The surface that the starting binder covers is a helical stretch of a bacterial RNA-binding S4 domain-containing protein. It combines exposed hydrophobic side chains with polar and charged ones, and the binder, a 73-residue miniprotein of three helices, lies against it.

The target sequence is: MKLRVDIWLHRARIFKSRTQATEACKEGKIMIGEKFADAHDTVDAGAVIKIRMKGLYRTFRILEAADINLSKKDAPRMYEEITDEATAEKFRQIQESNKLWRESGKREQGGRPTKKDRRDIEKLRGR

The starting binder sequence is: DLEDKAFKKVRKYFQSVVKSLAKEGLLSKDAKEIAYQVFWDNRDYFKKIGVKNLKLAKRRARLAVLIVAKLNQ

Co-folded model of the target and the binder:
């Protein structure tokens, strides 16, 4: 069964709204096979799509192409990531680095550097 | 524009930190690429904080490189 790619992206919870998915298509962030997707293009189960995330395309195989509203826990069952290992590892490290960096920033809204930051730097270098 | 000026200063500092750690053997080629991507992903933050508090923006940029270096050990 065919489903519009912008609807699928929303149902798979890759984008929070259909509008965001449609905009991603317009911005060239979605590819079906080797062609940039239009929002109204359709996909079936087994289709391969690429989604540009933070300067990298991640590759997914569609497992479920139904217009169904799954829970946040179940939505990932609609796809399988098949990004090659070298690209996947770099992407995981970028994501983990961003996560840790953002979490460290929550303490710094006051704008002053901390003594802990200096000690963390010294531990990396000195030991 | 003020944000662009501040961003250039923060970026220049970020690049110097990357170069320093790479020279010391603490940052592989892949880790350098990851660090640049993390910096680029957060460029709007660095522009805005760079105007408000350049010292904090630089420290945050350095921390990003250190996190990437640590995860790549």
């Amino acid at each position: 069964m065919k489903l519009r790619v912008d609807i699928w992206l929303h149902r798979a919870r890759i984008f929070k709204s259909r509008t965001q998915a449609t905009e991603a298509c317009k911005e060239g962030k979605i590819m079906i096979g080797e062609k940039f997707a239009d929002a109204h293009d359709t996909v079936d189960a087994g289709a391969v799509i690429k989604i540009r995330m933070k300067g990298l395309y991640r590759t997914f195989r569609i497992l479920e192409a139904a217009d169904i509203n799954l829970s946040k826990k179940d939505a990932p069952r609609m796809y399988e990531e098949i990004t090659d290992e070298a690209t996947a590892e770099k992407f995981r490290q970028i994501q983990e680095s961003n996560k840790l960096w953002r979490e460290s920033g929550k303490r710094e809204q006051g704008g002053r550097p901390t003594k802990k930051d200096r000690r963390d730097i010294e531990k990396l270098r000195g030991r | 524009d003020l944000e662009d000026k501040a961003f250039k200063k923060v970026r220049k500092y970020f690049q110097s930190v990357v170069k320093s750690l790479a020279k010391e053997g603490l940052l592989s080629k892949d880790a350098k690429e990851i660090a640049y991507q993390v910096f680029w992903d957060n460029r709007d933050y660095f522009k805005k904080i760079g105007v408000k508090n350049l010292k904090l923006a630089k420290r945050r940029a350095r921390l990003a490189v250190l996190i990437v270096a640590k995860l790549n050990q």

The binder's second helix packs on target Ile94, hydrogen-bonds to target Asn98 and forms salt bridges with target Lys90. Side chains from its second and third helices gather around target Trp101. Each variant below carries replacements in the binder and is compared with the baseline, the best design up to that point. All structures and all changes in binding are computed predictions, and none has been checked by experiment.

The first variant changes Ile34 to Val in the second helix, and predicted binding is about the same. Valine is one methylene group smaller but still packs on target Gln93 and Ile94, so either branched side chain seems adequate here. The starting design remains the baseline.

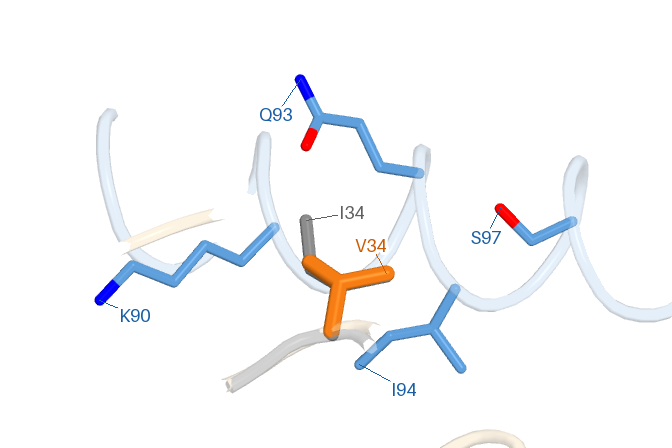
Ile34 to Val near target Gln93 and Ile94, with the old binder laid onto the new pose; the old side chain is gray, the new one orange and target residues blue. The close-ups each come from a single predicted structure, whose polar contacts are dashed; the discussion ignores those that don't recur across predictions.

Changing Arg11 to Lys in the first helix and Gln37 to Asn in the second makes predicted binding much stronger. Arg11 had no steady contact, whereas Lys11 hydrogen-bonds to the backbone of target Cys25 and Lys26 and packs on target Phe36. Gln37 only packed on target Ile94. The shorter Asn37 keeps that contact, adds packing on target Leu56 and Tyr57, and hydrogen-bonds to target Arg52 and the Tyr57 backbone. Binder Phe7, Gln15 and Lys32 also find partners. The gain probably comes from this spread onto the target's strands and loops, though it cannot be divided between the replacements. Both enter the baseline.

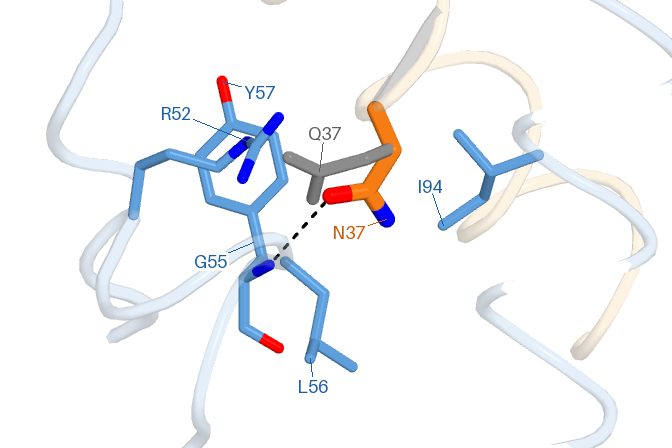
Gln37 to Asn among target Arg52, Leu56, Tyr57 and Ile94, with the old binder laid onto the new pose.

With Lys32 to Met and Trp40 to Phe, both in the second helix, predicted affinity increases. Met32 packs on target Glu34, where lysine formed a salt bridge. Phe40 gives up tryptophan's contact with target Glu27 but stays against Gly28, Lys29, Arg52 and Tyr57, and the backbone of binder Asn37 gains a hydrogen bond to target Arg52. The smaller ring may let the helix settle more closely, although neither replacement is tested alone. This variant becomes the baseline.

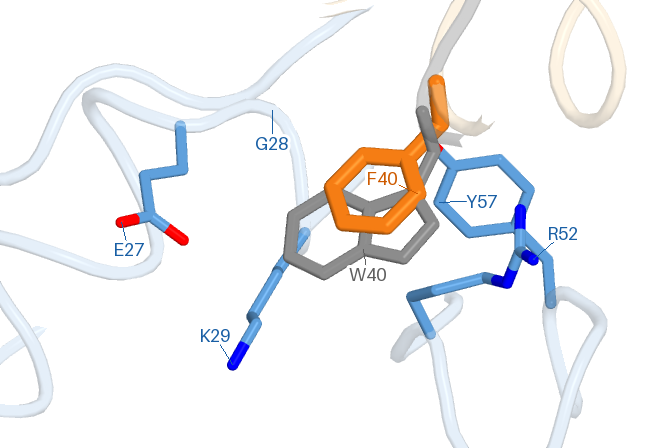
Trp40 to Phe beside target Glu27, Gly28, Lys29, Arg52 and Tyr57.

The pairing of Lys11 to His with Ala69 to Val is predicted to impair binding greatly. Histidine, shorter than lysine and usually uncharged, makes no steady contact, and binder Phe7, Phe14 and Gln15 also lose their packing. In the third helix, Val69 only grazes target Leu124, where alanine had no steady partner. A loosened first helix is the likelier cause, and the baseline stands.

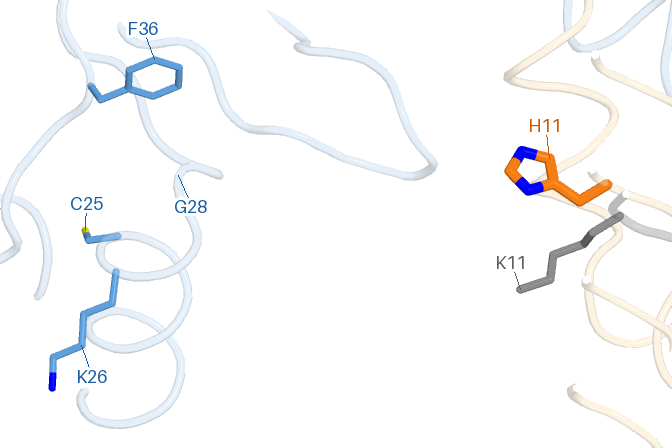
Lys11 to His near target Cys25, Lys26 and Phe36.

Predicted affinity decreases sharply with Phe7 to Lys and Lys70 to Asn. In the first helix, Lys7 trades the ring's packing on target Glu27 for a hydrogen bond to the backbone of target Lys26, while binder Lys11 loses its own bonds to the target backbone. The new lysine may be displacing the old one. Asn70, in the third helix, gives up only a faint touch on target Leu124. Neither replacement is kept.

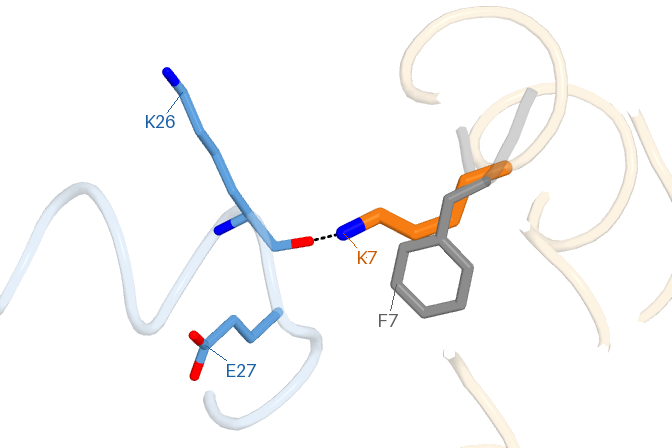
Phe7 to Lys beside target Lys26 and Glu27.

When Asn37 to Val is combined with Phe40 to Tyr, predicted binding is much weaker. Valine has no polar group, and of asparagine's contacts only the packing on target Ile94 survives. Tyr40 differs from phenylalanine by just a hydroxyl, yet it has no steady contact. Either change could have lifted this part of the helix off the target's strands. The baseline is unchanged.

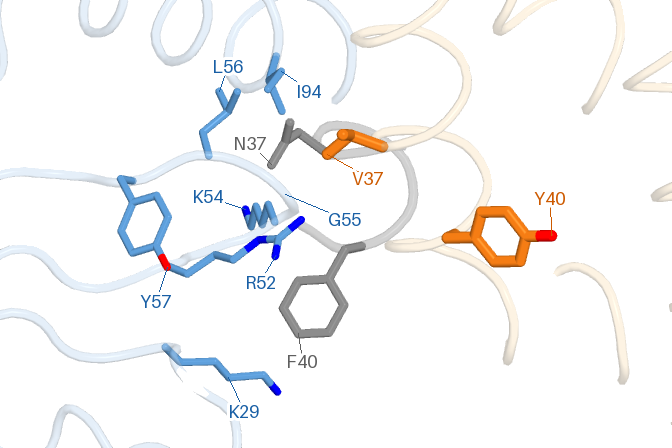
Asn37 to Val and Phe40 to Tyr, shown with target Lys29, Arg52, Leu56, Tyr57 and Ile94.

Two replacements in the third helix, Arg62 to Phe and Ile67 to Thr, leave predicted affinity roughly level. Phe62 removes a positive charge from beside target Arg125 and packs on target Asp117 and Ile121. Thr67 stays on target Trp101 but exchanges Leu100 for Ser97, and binder Asn37 loses its backbone bond to target Arg52. Gains and losses may cancel, and the pair is not adopted.

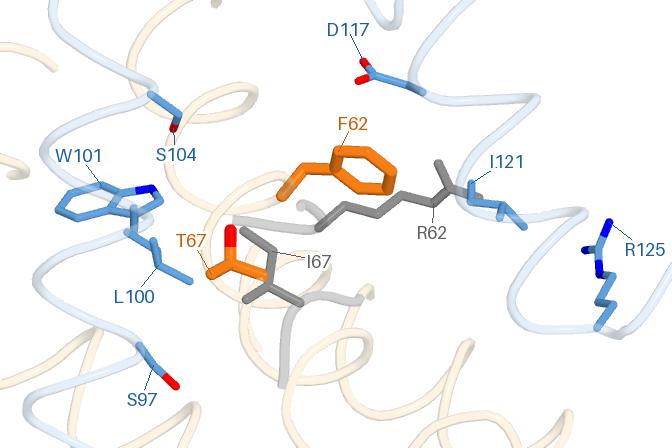
Arg62 to Phe and Ile67 to Thr, shown with target Ser97, Leu100, Trp101, Asp117, Ile121 and Arg125.

Arg60 to Lys, also in the third helix, has no clear effect on predicted binding. Lysine still packs on target Trp101, bonds to it through the binder backbone and hydrogen-bonds to target Ser104. Arginine's salt bridge with target Glu108 and its side-chain bond to the Trp101 backbone disappear, which suggests that they contribute little. The baseline keeps arginine.

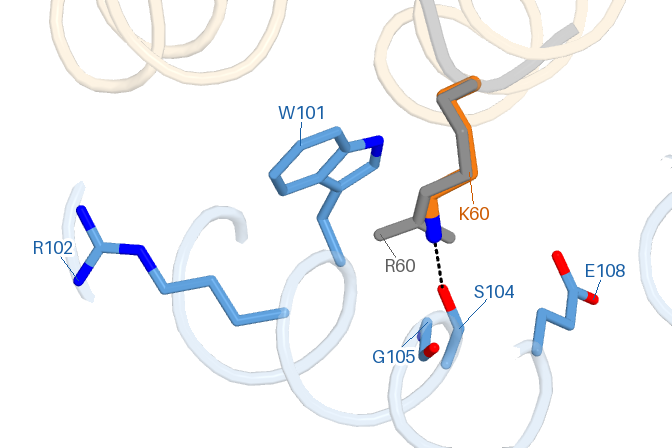
Arg60 to Lys near target Trp101, Ser104 and Glu108.

A variant carrying Lys11 to Leu and Asn42 to Phe shows far weaker predicted binding. Leucine cannot donate lysine's hydrogen bonds, and as with histidine, position 11 and its first-helix neighbours lose contact. In the second helix, Phe42 packs on target Asn98, Trp101 and Arg102 but forfeits asparagine's hydrogen bonds to Asn98 and Arg102. Both sites lose polar interactions, so either may be responsible. The variant is set aside.

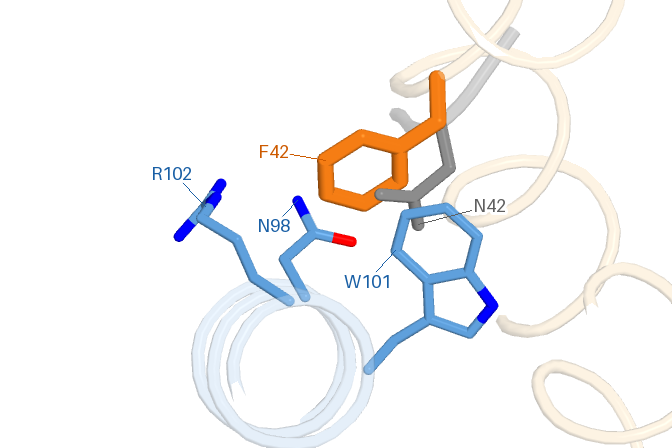
Asn42 to Phe beside target Asn98, Trp101 and Arg102.

Asn42 to Tyr, together with Leu63 to Val, is predicted to impair binding severely. Tyrosine packs on the same residues as phenylalanine did and retains a hydrogen bond to target Arg102, but not to Asn98. In the third helix, the shorter Val63 leaves target Ile121 and only brushes other residues. Binder Phe7 and Lys11 lose contacts too, so a bulky ring at 42 may disturb the fit over some distance, though the valine could share the blame. The baseline holds.

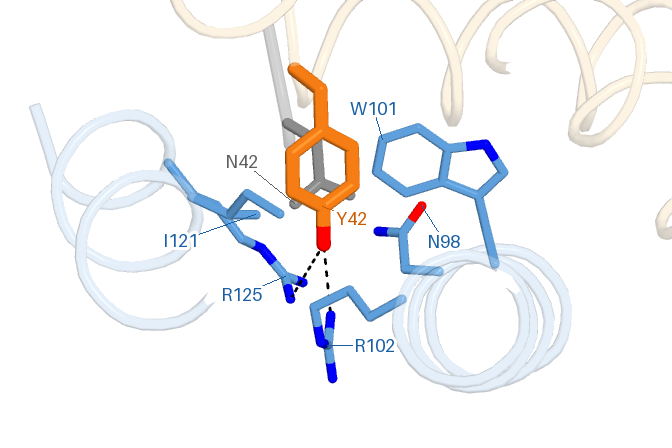
Asn42 to Tyr near target Asn98, Trp101 and Arg102.

Replacing Asp41 and Asn42 at once, Asp41 to Trp and Asn42 to Leu, decreases predicted affinity greatly. In the baseline, Asp41 forms a salt bridge with target Arg52, and both residues hydrogen-bond to target Asn98. Hydrophobic side chains are poorly suited to such partners, but the variant cannot be placed reliably on the target, so its contacts are unknown. It is not carried forward.

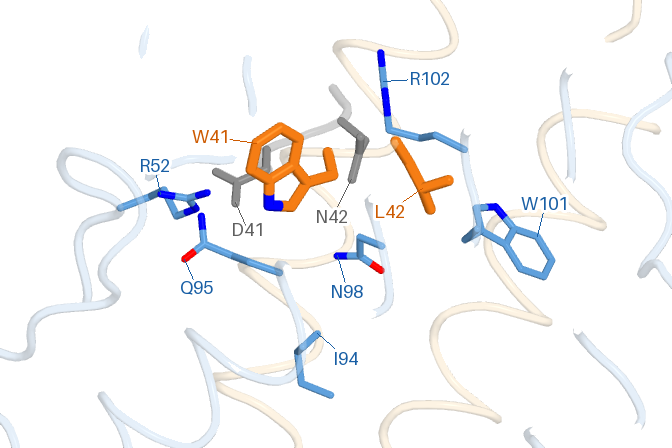
Asp41 to Trp and Asn42 to Leu, shown with target Arg52, Asn98, Trp101 and Arg102.

For Tyr36 to Trp with Asn37 to Arg, predicted binding is much weaker. Tyr36 packed on target Met31, Phe36 and Tyr57 and hydrogen-bonded to the backbone of target Glu34, while tryptophan holds only Phe36. Arg37 loses asparagine's hydrogen bonds and brings a positive charge close to target Lys50. Added bulk and charge repulsion are both plausible causes. The baseline retains tyrosine and asparagine.

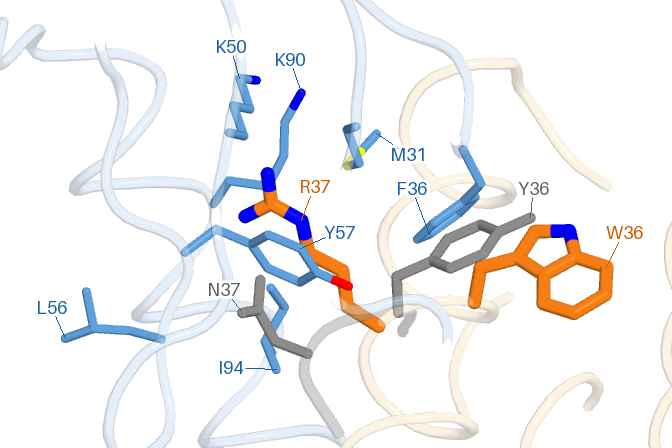
Tyr36 to Trp and Asn37 to Arg, shown with target Met31, Phe36, Lys50, Tyr57 and Ile94.

The single replacement Glu33 to Asp, in the second helix, is predicted to improve binding. Glutamate formed a salt bridge with target Lys90. Aspartate keeps it, packs against that lysine and adds a bridge to target Lys50. The charge is the same, so the shorter side chain probably positions it better between the lysines. Asp33 joins the baseline.

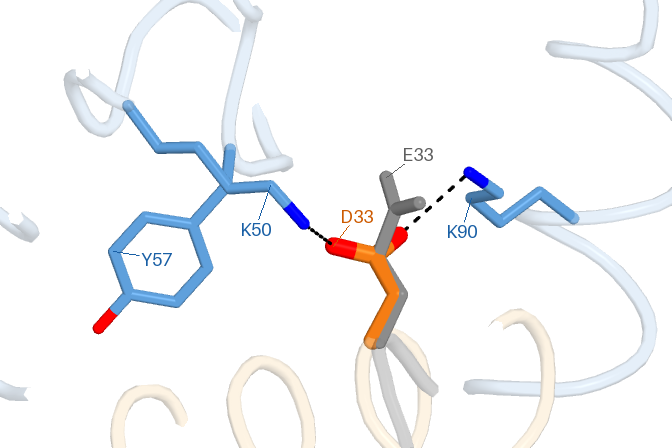
Glu33 to Asp with target Lys50, Tyr57 and Lys90.

Predicted affinity decreases steeply with Phe40 to Asp and Leu56 to Val. Asp40 makes none of the ring's contacts, the binder shifts on the target, and binder Phe7 and Lys11 lose interactions. Position 56, in the third helix, barely reaches the target with either side chain. The missing ring is the more probable cause, and both replacements are dropped.

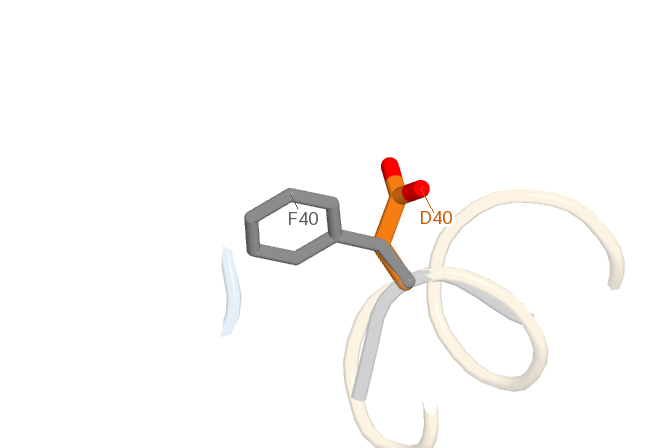
Phe40 to Asp, with the old binder laid onto the new pose and no target residue close enough to be drawn.

Val68 to Phe, late in the third helix, makes predicted binding weaker. The ring packs on target Ser97, which valine hardly touched, but binder Leu71 loses its packing on target Glu96 and binder Asn72 its hydrogen bond to target Gln93. The extra bulk may push the end of the helix away. Valine stays in the baseline.

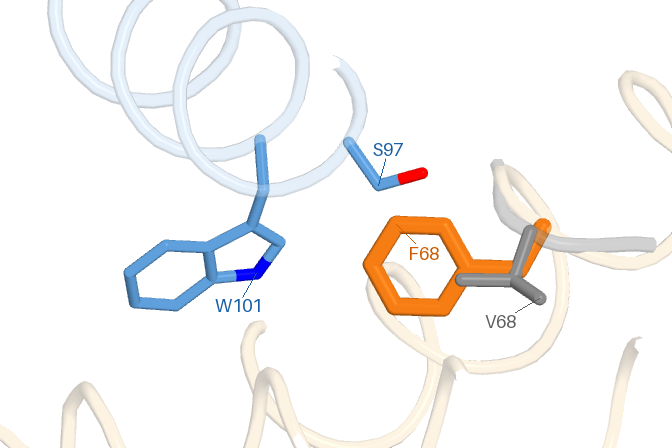
Val68 to Phe near target Ser97 and Trp101.

The combination of Arg43 to Lys and Ala64 to Thr is predicted to impair binding substantially. In the second helix, Arg43 formed a salt bridge with target Glu27, which lysine only skims. In the third, Thr64 packs on target Trp101 as alanine did. A lost bridge or crowding of the tryptophan could contribute, but the contacts do not readily explain so large a change. The baseline is retained.

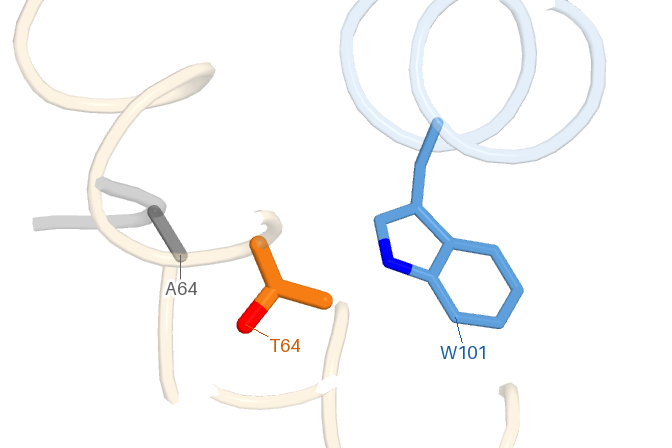
Ala64 to Thr beside target Trp101.

With Phe40 to Thr alone, predicted binding is far weaker. Threonine hydrogen-bonds to target Tyr57 and the Gly28 backbone and still packs on target Arg52, but it no longer packs on Gly28, Lys29 or Tyr57. The new polar bonds evidently cannot make up for the broad face of the ring, and the baseline keeps phenylalanine.

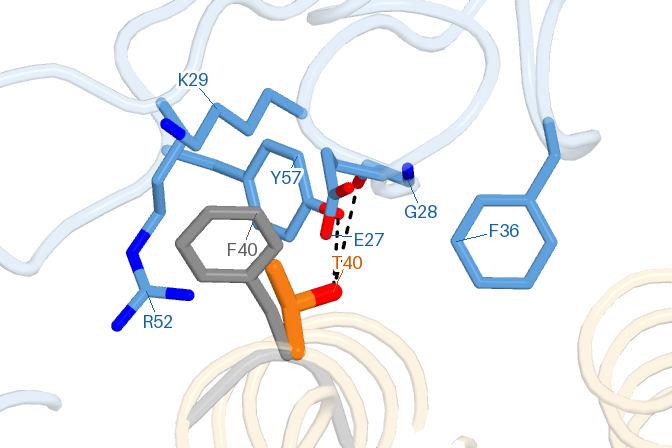
Phe40 to Thr among target Gly28, Lys29, Arg52 and Tyr57.

Tyr36 to Met produces a large decrease in predicted affinity. Methionine packs on target Met31, Lys50 and Tyr57, but it loses target Phe36 and the hydrogen bond to the Glu34 backbone. Since the tryptophan variant also lacked that bond, the site appears to favor tyrosine's particular combination of ring and hydroxyl. Tyrosine is kept.

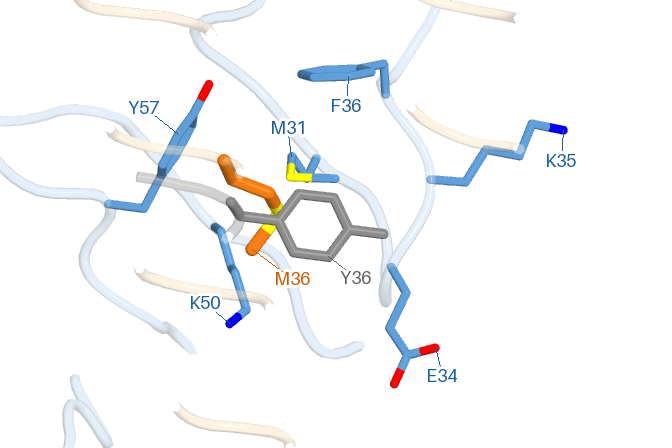
Tyr36 to Met among target Met31, Glu34, Phe36, Lys50 and Tyr57.

After Lys19 to Arg in the first helix, predicted binding is essentially unchanged. Arginine adds packing on target Lys35 but preserves the like-charge pairing with it, and binder Arg43 and Lys47 lose their salt bridges to target Glu27. These effects may offset each other, and the baseline stays as it is.

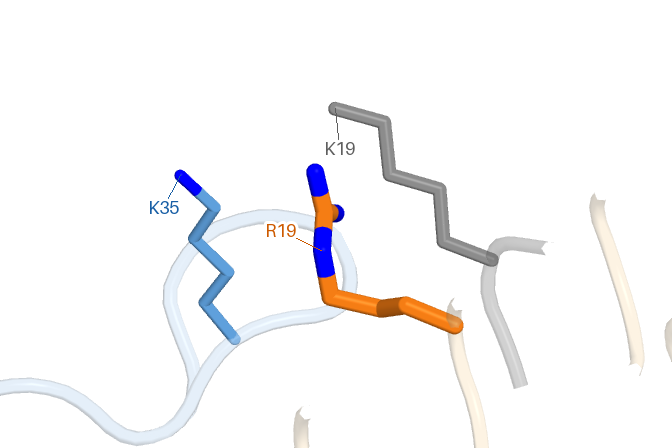
Lys19 to Arg beside target Lys35.

The best design overall is therefore the baseline established by Glu33 to Asp, which also carries Arg11 to Lys, Lys32 to Met, Gln37 to Asn and Trp40 to Phe. Its predicted binding is much stronger than that of the starting design, and its interface is modelled with confidence.

The final binder sequence is: DLEDKAFKKVKKYFQSVVKSLAKEGLLSKDAMDIAYNVFFDNRDYFKKIGVKNLKLAKRRARLAVLIVAKLNQ

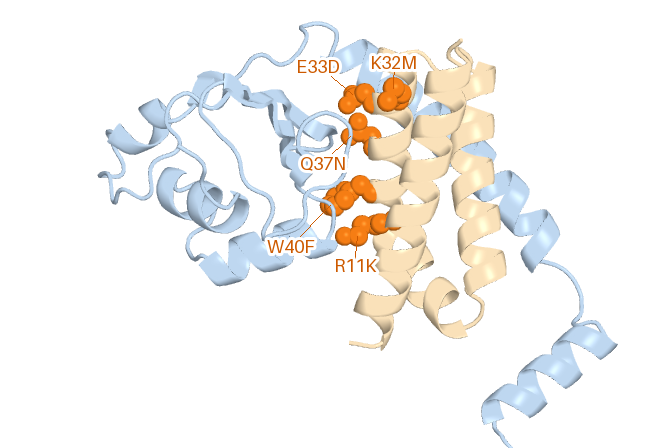
The whole final complex, with the target pale blue, the binder pale orange and the side chains that differ from the start as orange spheres.

The predictions favor a binder that covers the target's helix around Ile94, Asn98 and Trp101 while also engaging the neighbouring strands and loops. The binder's second helix carries much of this interface. Single replacements support a short acidic side chain at 33, between target Lys50 and Lys90, tyrosine at 36 for packing and a backbone hydrogen bond, and phenylalanine at 40 against target Gly28, Lys29, Arg52 and Tyr57.

Paired replacements suggest, less directly, that binder positions 37, 41 and 42 need small polar side chains to bond with target Arg52, Tyr57 and Asn98. They also favor lysine at 11 to reach the target backbone, with phenylalanine at 7 nearby, and keeping Arg43 and Ala64. Positions 19, 34 and 60 tolerate the conservative changes tried.

The features to avoid, as modelled, are small polar residues at 40, bulky hydrophobic ones at 41 and 42, a positive charge at 37 and a large ring at 68. On this surface, new packing is a poor trade when it costs well-placed hydrogen bonds.